The target is a CSN8/PSMD8/EIF3K domain-containing protein from Notothenioidei.

Target sequence: MPAAVIMEENYDKVLEQCEAQELEAPGGIATPQVYAQLLSLYLLNNDMNNGRYLWKRIPQAIKSANPELTSIWAVGQRIWQRDFPGVYTTIAAFQWTENILPVMEALRGTNKVFSEDSL

Starting minibinder sequence: PLTRRELRRLYRRALRELRRGSRENRGEVNEVADRNAGNPEAIERYFAEIDKELAGIDELVRALQEELAAQ

Computed backbone of the complex, before any changes:
């Protein structure tokens, strides 16, 4: 399979795995890493409802303790406000962890296509 | 009482319905954004209306997580 097809298929499987991990998380509270992967993948899929509702259910203590998570949210806000230069600068400004960086690189590429195709 | 498998199925269905809504609203979201370029408050008000339509799903997700954890 072409690398692009494999990458998209892998993200769908990663997303499904993270959703299952959140569902079965003790006390209904997943790890910051699961939340970060979910949120970033919802943004990549342009899934605004799931992204926004995930943000609503993440405990504030986790948001406050995890700058990467709030940085992912900031990227999402700029996408939905159609601030595409702000999307680029926000992605460039943070040092993403190894699990999030590839998603942010993919999202930056999608943002270029998104601005041409979606508006 | 629902089995673990049934709870997982309902949870995944709830997330799929949110995803479907994201796709169905894309055209309207784009139109709202075009009409209100430079006005992020108008876009936020539109999202607040969508949230009213979907408020029950958030409660359902939490209830499913709590029920699964109790088993």
């Amino acid at each position: 399979m072409p690398a692009a097809v494999i990458m998209e298929e892998n993200y769908d499987k990663v997303l499904e795995q993270c959703e299952a991990q959140e569902l079965e998380a003790p006390g209904g509270i997943a790890t910051p890493q699961v939340y970060a992967q979910l949120l970033s993948l919802y943004l990549l899929n342009n899934d605004m409802n799931n992204g926004r509702y995930l943000w609503k259910r993440i405990p504030q203590a986790i948001k406050s303790a995890n700058p990467e998570l709030t940085s992912i949210w900031a990227v999402g806000q700029r996408i939905w406000q159609r601030d595409f230069p702000g999307v680029y600068t926000t992605i460039a400004a943070f040092q993403w962890t190894e699990n999030i960086l590839p998603v942010m690189e993919a999202l930056r590429g999608t943002n270029k296509v998104f601005s041409e195709d979606s508006l | 009482p629902l089995t673990r498998r049934e709870l997982r199925r309902l949870y995944r269905r709830a997330l799929r319905e949110l995803r479907r809504g994201s796709r169905e609203n894309r055209g309207e979201v784009n139109e709202v954004a075009d009409r209100n370029a430079g006005n992020p408050e108008a876009i936020e008000r539109y999202f607040a209306e969508i949230d009213k339509e979907l408020a029950g799903i958030d409660e359902l997700v939490r209830a499913l997580q709590e029920e699964l954890a109790a088993q």

Every structure and binding outcome described here was predicted by computation rather than measured.

## Variant 1: L18I

L18I left computed binding essentially unchanged. In the binder's first helix, Leu18 lay against the target's Asn49, Asn50 and Tyr53. Isoleucine, equal in size but branched nearer the backbone, touched the same residues without the backbone hydrogen bond to Asn49. The starting design remained the running best.

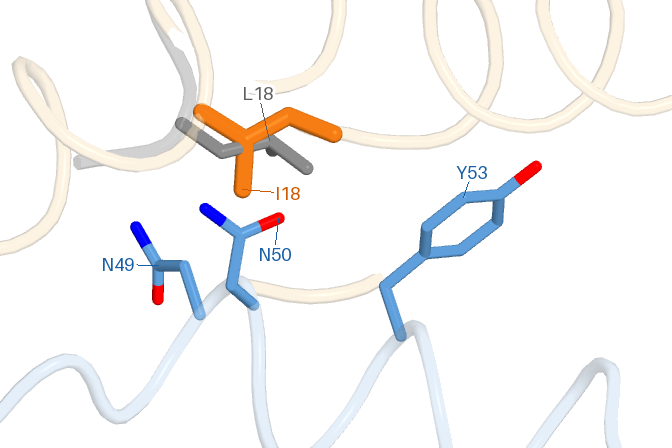
L18I beside the target's Asn49, Asn50 and Tyr53, with the old side chain gray, the new one orange and target residues blue. Throughout, dashed lines are the polar contacts of just the one model drawn; some don't hold up in repeat predictions, and the text doesn't count them.

## Variant 2: L15I

With L15I, predicted binding held level. One turn earlier in that helix, Leu15 rested on the target's Glu19, whereas isoleucine leaned on Asn50 and kept the backbone hydrogen bond to it. One contact seemed to stand in for another, and the edit was not kept.

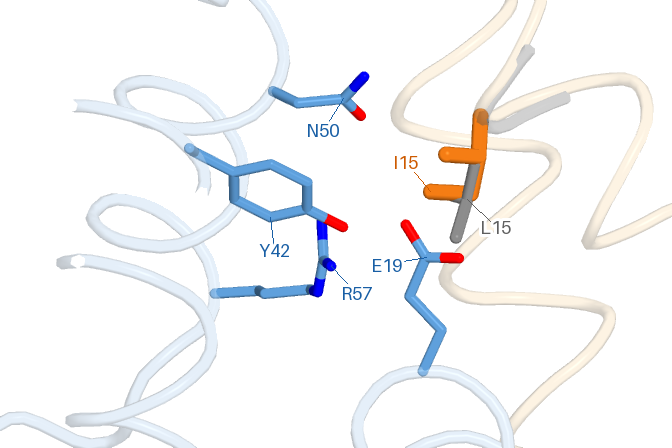
L15I with the target's Glu19, Tyr42, Asn50 and Arg57.

## Variant 3: L18A

L18A performed on a par with the running best in silico. Alanine gave up leucine's packing against the target's Asn49 and Asn50, but still touched Tyr53 and retained the backbone hydrogen bond to Asn49. Bulk at position 18 thus appeared dispensable, though with no advantage in removing it, leucine stayed.

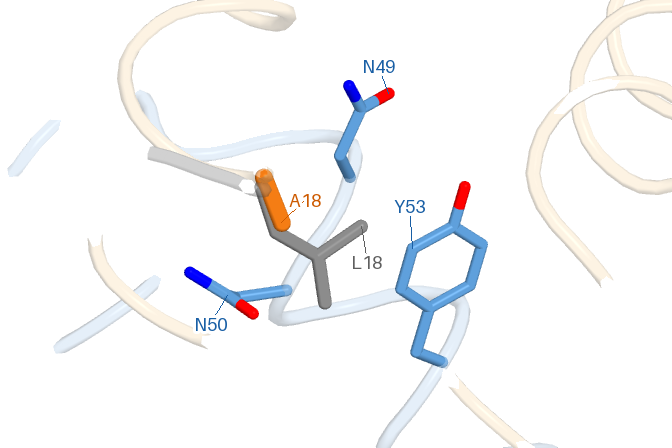
L18A with the target's Asn49, Asn50 and Tyr53.

## Variant 4: R4K

R4K brought neither a predicted gain nor a loss. Near the binder's N-terminus, Arg4 only grazed the target's Glu24, and the shorter lysine, though still positive, made no lasting contact. There was probably little to lose at this fringe of the interface, and arginine was retained.

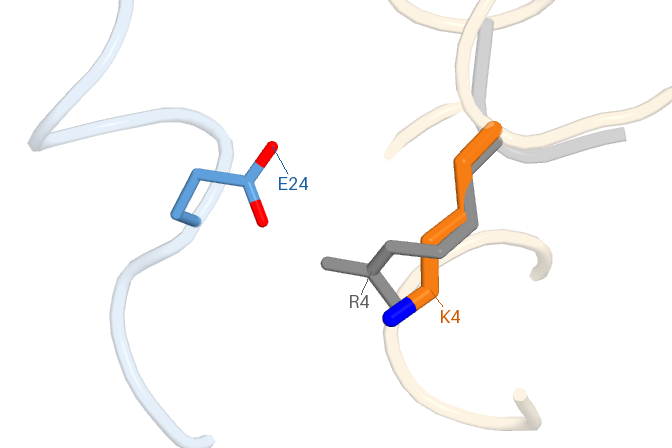
R4K near the target's Glu24.

## Variant 5: V29I

Computed binding barely moved with V29I, which was set aside. Val29, late in the first helix, made a hydrophobic contact with the target's Met48. Isoleucine did the same, and its extra carbon found no new partner, so either branched side chain seemed to suit the methionine.

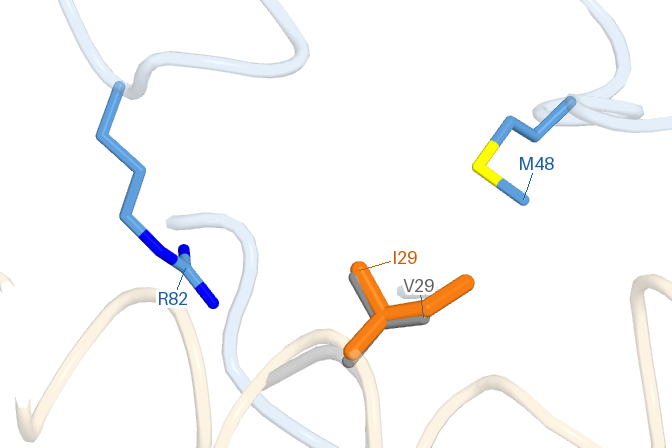
V29I with the target's Met48 and Arg82.

## Variant 6: L15M

L15M underperformed the running best in silico and was dropped. Methionine preserved leucine's contact with the target's Glu19 and the backbone hydrogen bond to Asn50, and also reached Tyr53. These contacts do not explain the decline. Since leucine and isoleucine fared alike, the site may prefer a branched side chain to a long, flexible one.

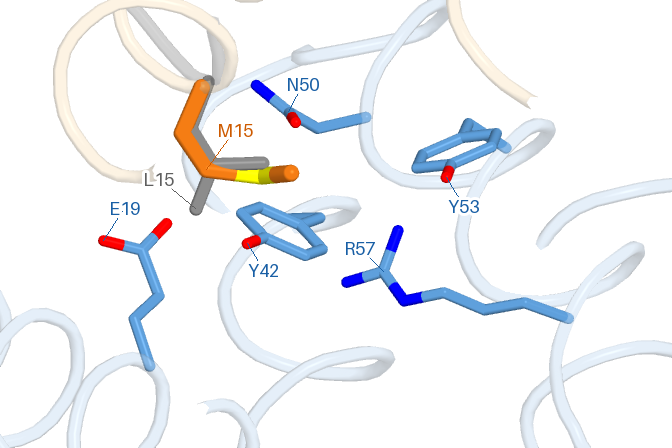
L15M among the target's Glu19, Tyr42, Asn50, Tyr53 and Arg57.

## Variant 7: D58N

D58N made no real difference to predicted binding. Asp58, in the binder's second helix, sat against the target's Tyr53, which the neutral asparagine only brushed. Neither the negative charge nor that close contact looked essential, and the running best stood.

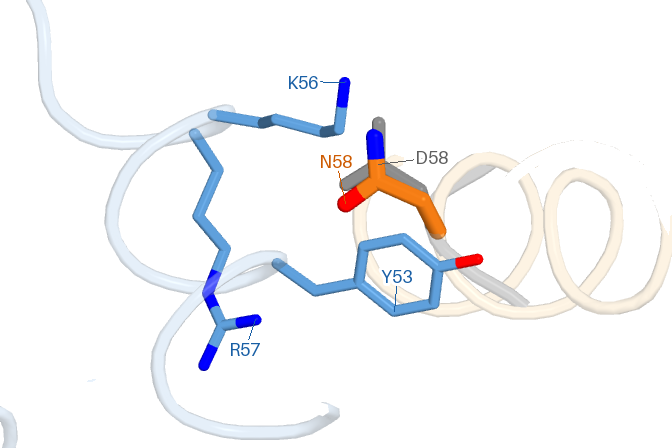
D58N with the target's Tyr53, Lys56 and Arg57.

## Variant 8: I43F

The predicted outcome of I43F was a tie. Early in the second helix, Ile43 hardly reached the target's Trp80, while the larger phenylalanine ring settled against both Trp80 and Gln81. There was evidently room for an aromatic group, but the added contact brought no computed benefit and was not carried forward.

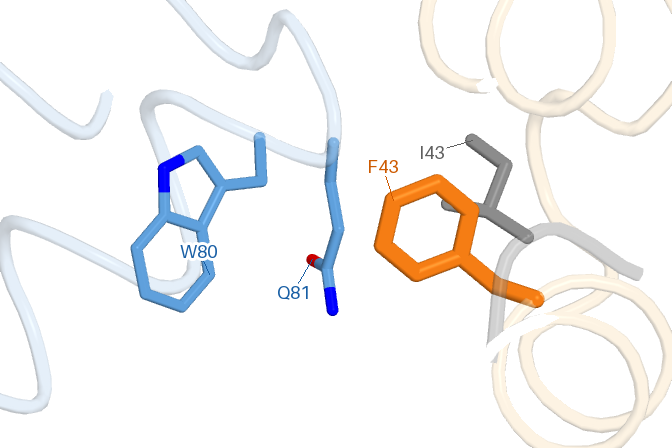
I43F beside the target's Trp80 and Gln81.

## Variant 9: I50L

I50L matched the running best in silico and was not adopted. Ile50, in the second helix, made only glancing contact with the target's Met48 and Asn49, and leucine just skimmed Met48. Neither isomer appeared to contribute much directly to this interface.

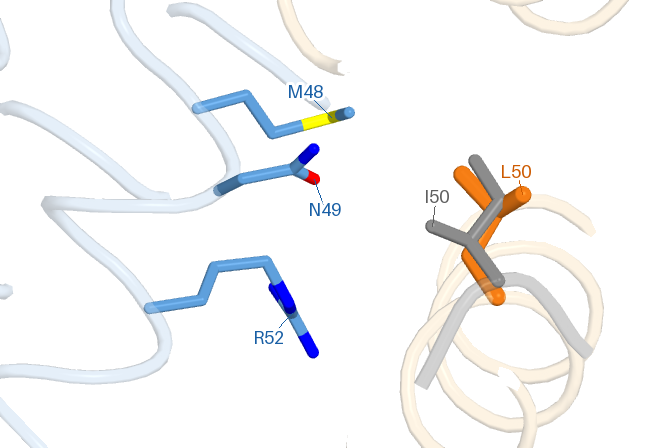
I50L near the target's Met48, Asn49 and Arg52.

## Variant 10: F47D

Computed binding went down sharply with F47D, and the edit was rejected. The binder's Phe47, in the second helix, nestled against the target's Met48, Arg52 and Trp80, whereas aspartate kept only a faint contact with Arg52. A small, charged group probably could not replace a ring covering methionine and tryptophan, even with an opposite charge nearby.

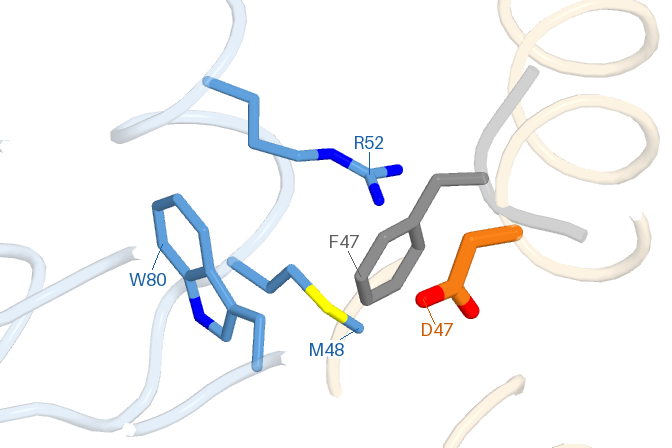
F47D with the target's Met48, Arg52 and Trp80.

## Variant 11: F47Y

F47Y left predicted binding about where it was. Tyrosine reproduced phenylalanine's packing against the target's Met48, Arg52 and Trp80 and added a hydrogen bond to the Trp80 backbone. Set beside the aspartate result, this suggested that the aromatic ring mattered and the hydroxyl was optional. Phenylalanine stayed.

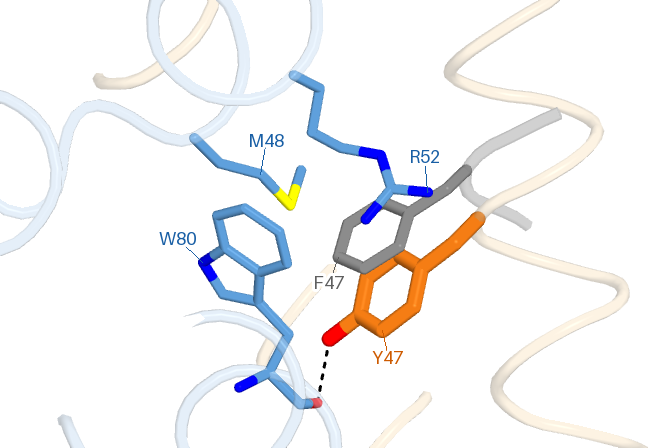
F47Y with the target's Met48, Arg52 and Trp80.

## Variant 12: D51E

For D51E, computed binding was again steady. One turn past Phe47, the binder's Asp51 formed a salt bridge with the target's Arg52 and a backbone hydrogen bond with Tyr53. The longer glutamate maintained both and also lay against those residues. Either acid seemed able to serve Arg52, and the starting design continued as the running best.

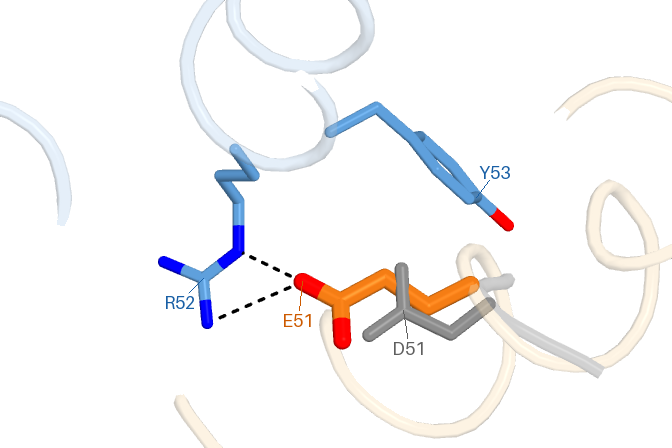
D51E beside the target's Arg52 and Tyr53.

## Variant 13: A37P

A37P produced a large predicted gain and became the running best. Position 37 lies in the loop between the binder's helices, where neither alanine nor proline had a stable contact with the target. Elsewhere, the binder's Ala33 came to rest on the target's Gln81, and Asp51 gained packing and a hydrogen bond with Tyr53, while Gln65 lost its bond to the backbone of the target's Glu22.

Proline restricts backbone motion, so it may have stiffened the loop and held the helices in a favorable arrangement. Direct contacts at the edited site cannot account for the gain.

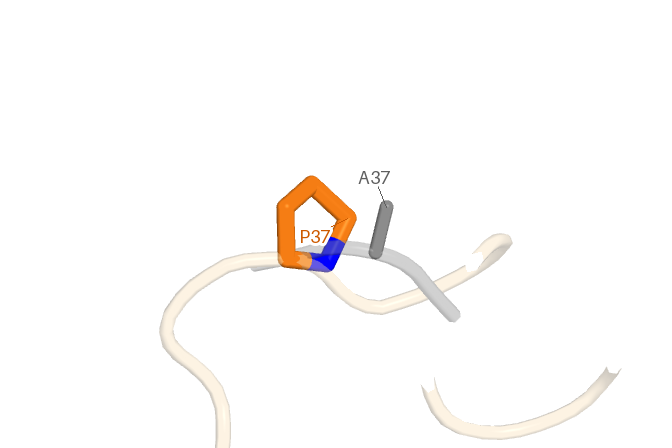
A37P, with no target residue close enough to be drawn.

## Variant 14: I50L

Made on the design carrying Pro37, I50L gave a predicted loss and was discarded. Both side chains made only marginal contacts, isoleucine with the target's Asn49 and Arg52, and leucine with Met48 and Tyr53 as well. New hydrogen bonds appeared elsewhere, but the binder's Arg19 lost its salt bridge to the target's Glu19, and the binder's Asn30 and Ala33 slipped off Arg82 and Gln81, respectively.

The same edit had been neutral earlier, so leucine may have disturbed an arrangement that depended on Pro37.

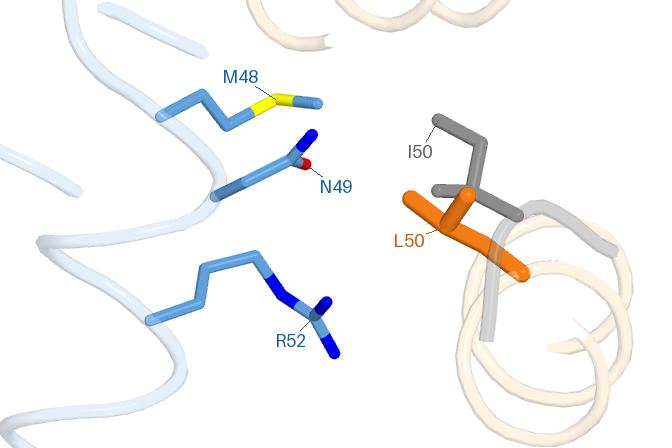
I50L near the target's Met48, Asn49 and Arg52.

## Variant 15: R26M

R26M underperformed the running best by a wide margin in silico and was not kept. Arg26, in the first helix, lightly touched the target's Asn46 and Met48, while methionine pressed against Met48 and Trp80. As in the preceding variant, the salt bridge to the target's Glu19 and the packing against Gln81 and Arg82 disappeared. The new hydrophobic contact may have drawn the helix away from more useful interactions.

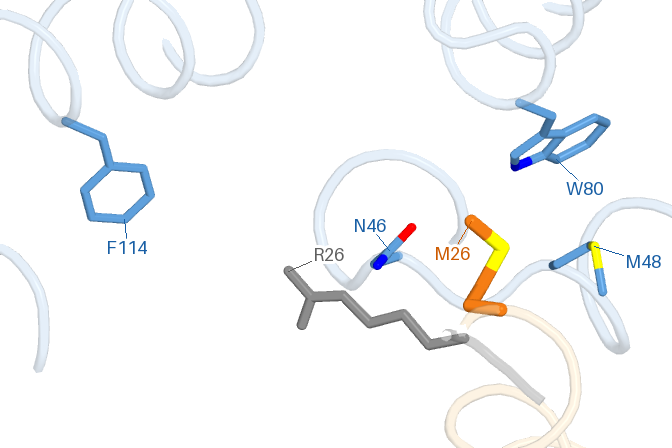
R26M with the target's Asn46, Met48, Trp80 and Phe114.

## Variant 16: S22A

Computed binding went up with S22A, which joined A37P in the running best. Midway along the first helix, Ser22 had hydrogen-bonded to the target's Asp47 and to the backbone of Met48 and Asn49. Alanine, lacking the hydroxyl, instead sat against Asn49 and Asn50, and the binder shifted on the target.

The binder's Arg8 and Tyr11 left the target's Leu23 and formed hydrogen bonds to the backbone of Glu24 and Gly28, respectively. Giving up serine's bonds may have freed the helix to find a better overall fit.

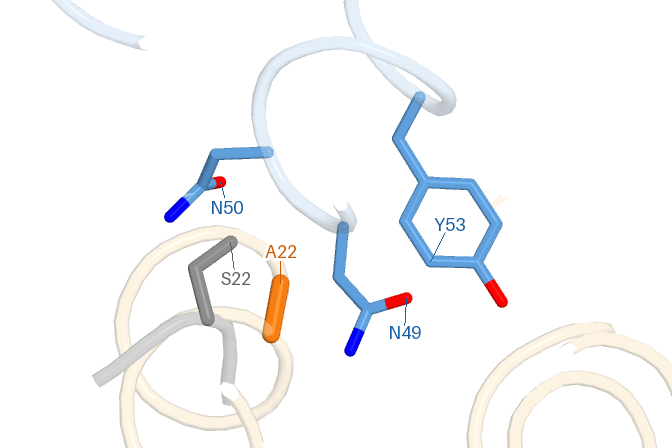
S22A with the target's Asn49, Asn50 and Tyr53, the old binder laid onto the new pose.

## Variant 17: R4V

R4V had no appreciable effect on predicted binding and was left out. In the shifted pose, Arg4 just grazed the target's Pro26 and Gly27, and the small, nonpolar valine made no persistent contact. As with lysine earlier, this position seemed too peripheral to matter.

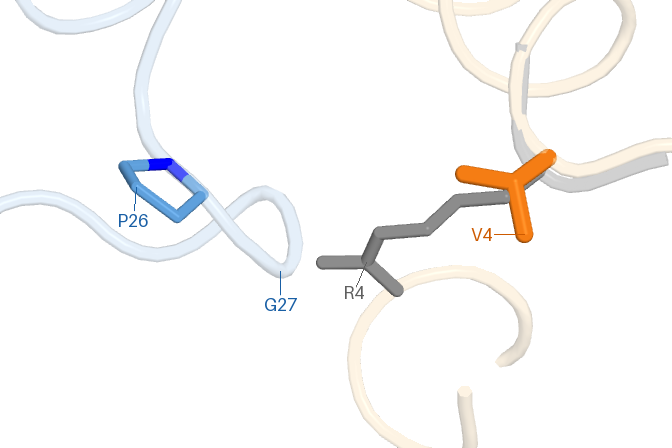
R4V near the target's Pro26 and Gly27.

## Variant 18: R26N

R26N ran level with the running best in silico and was not adopted. Arg26 now hydrogen-bonded to the target's Asn45 and lay along Asn46 and Asp47. Asparagine bonded instead to Asp47, Asn49 and the backbone of Met48 and Asn49, while the binder's Asn30 lost hydrogen bonds to the target's Asn46 and Arg82.

One polar network apparently replaced another. This suggested that hydrogen bonding suited position 26 better than hydrophobic packing, although methionine was tested only before the pose shifted.

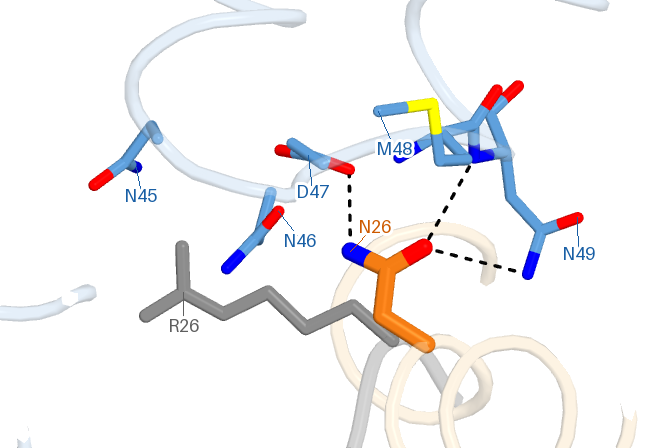
R26N with the target's Asn45, Asn46, Asp47, Met48 and Asn49.

## The resulting design

The best design overall carried S22A/A37P. It far outperformed the starting design in silico, and its interface was predicted with confidence.

Final sequence: PLTRRELRRLYRRALRELRRGARENRGEVNEVADRNPGNPEAIERYFAEIDKELAGIDELVRALQEELAAQ

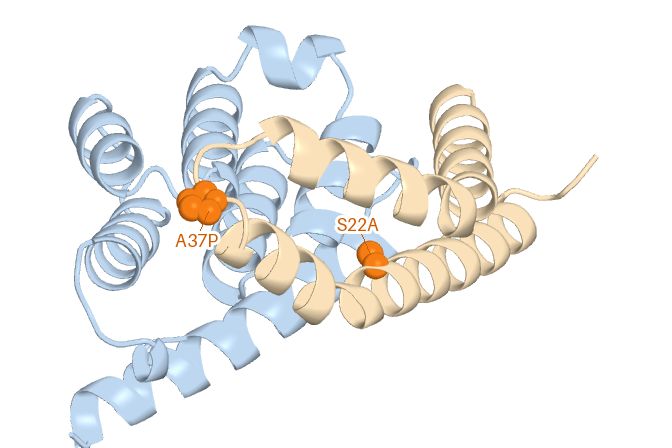
The whole final complex, with the target pale blue, the binder pale orange and the side chains changed by S22A/A37P as orange spheres.

## What the target wants from a binder

The predictions favored an aromatic residue at binder position 47, against the target's Arg52 and Trp80, and accepted either acid at position 51 to pair with Arg52. They preferred alanine to serine at position 22, facing Asn49 and Asn50, and proline to alanine at loop position 37. Position 26 accommodated polar hydrogen-bonding side chains, and positions 15 and 29 branched hydrophobic ones. Most of these preferences were tested only before the pose shifted.

In the final model, the binder's Leu18, Leu54 and Asp58 covered the target's Tyr53. The binder's Arg8, Arg12, Arg19 and Arg23 formed salt bridges across the target's acidic Glu19, Glu22, Glu24 and Asp47, while the binder's Asp34 and Asp58 paired with Arg82 and Lys56. These charge pairs were modelled, but their individual worth was not established.

The predictions disfavored aspartate at binder position 47, methionine at 15 or 26, and leucine at 50 once Pro37 was present. Extra contact alone did not raise computed binding. The gains came from small edits that appeared to change how the binder as a whole sat on the target.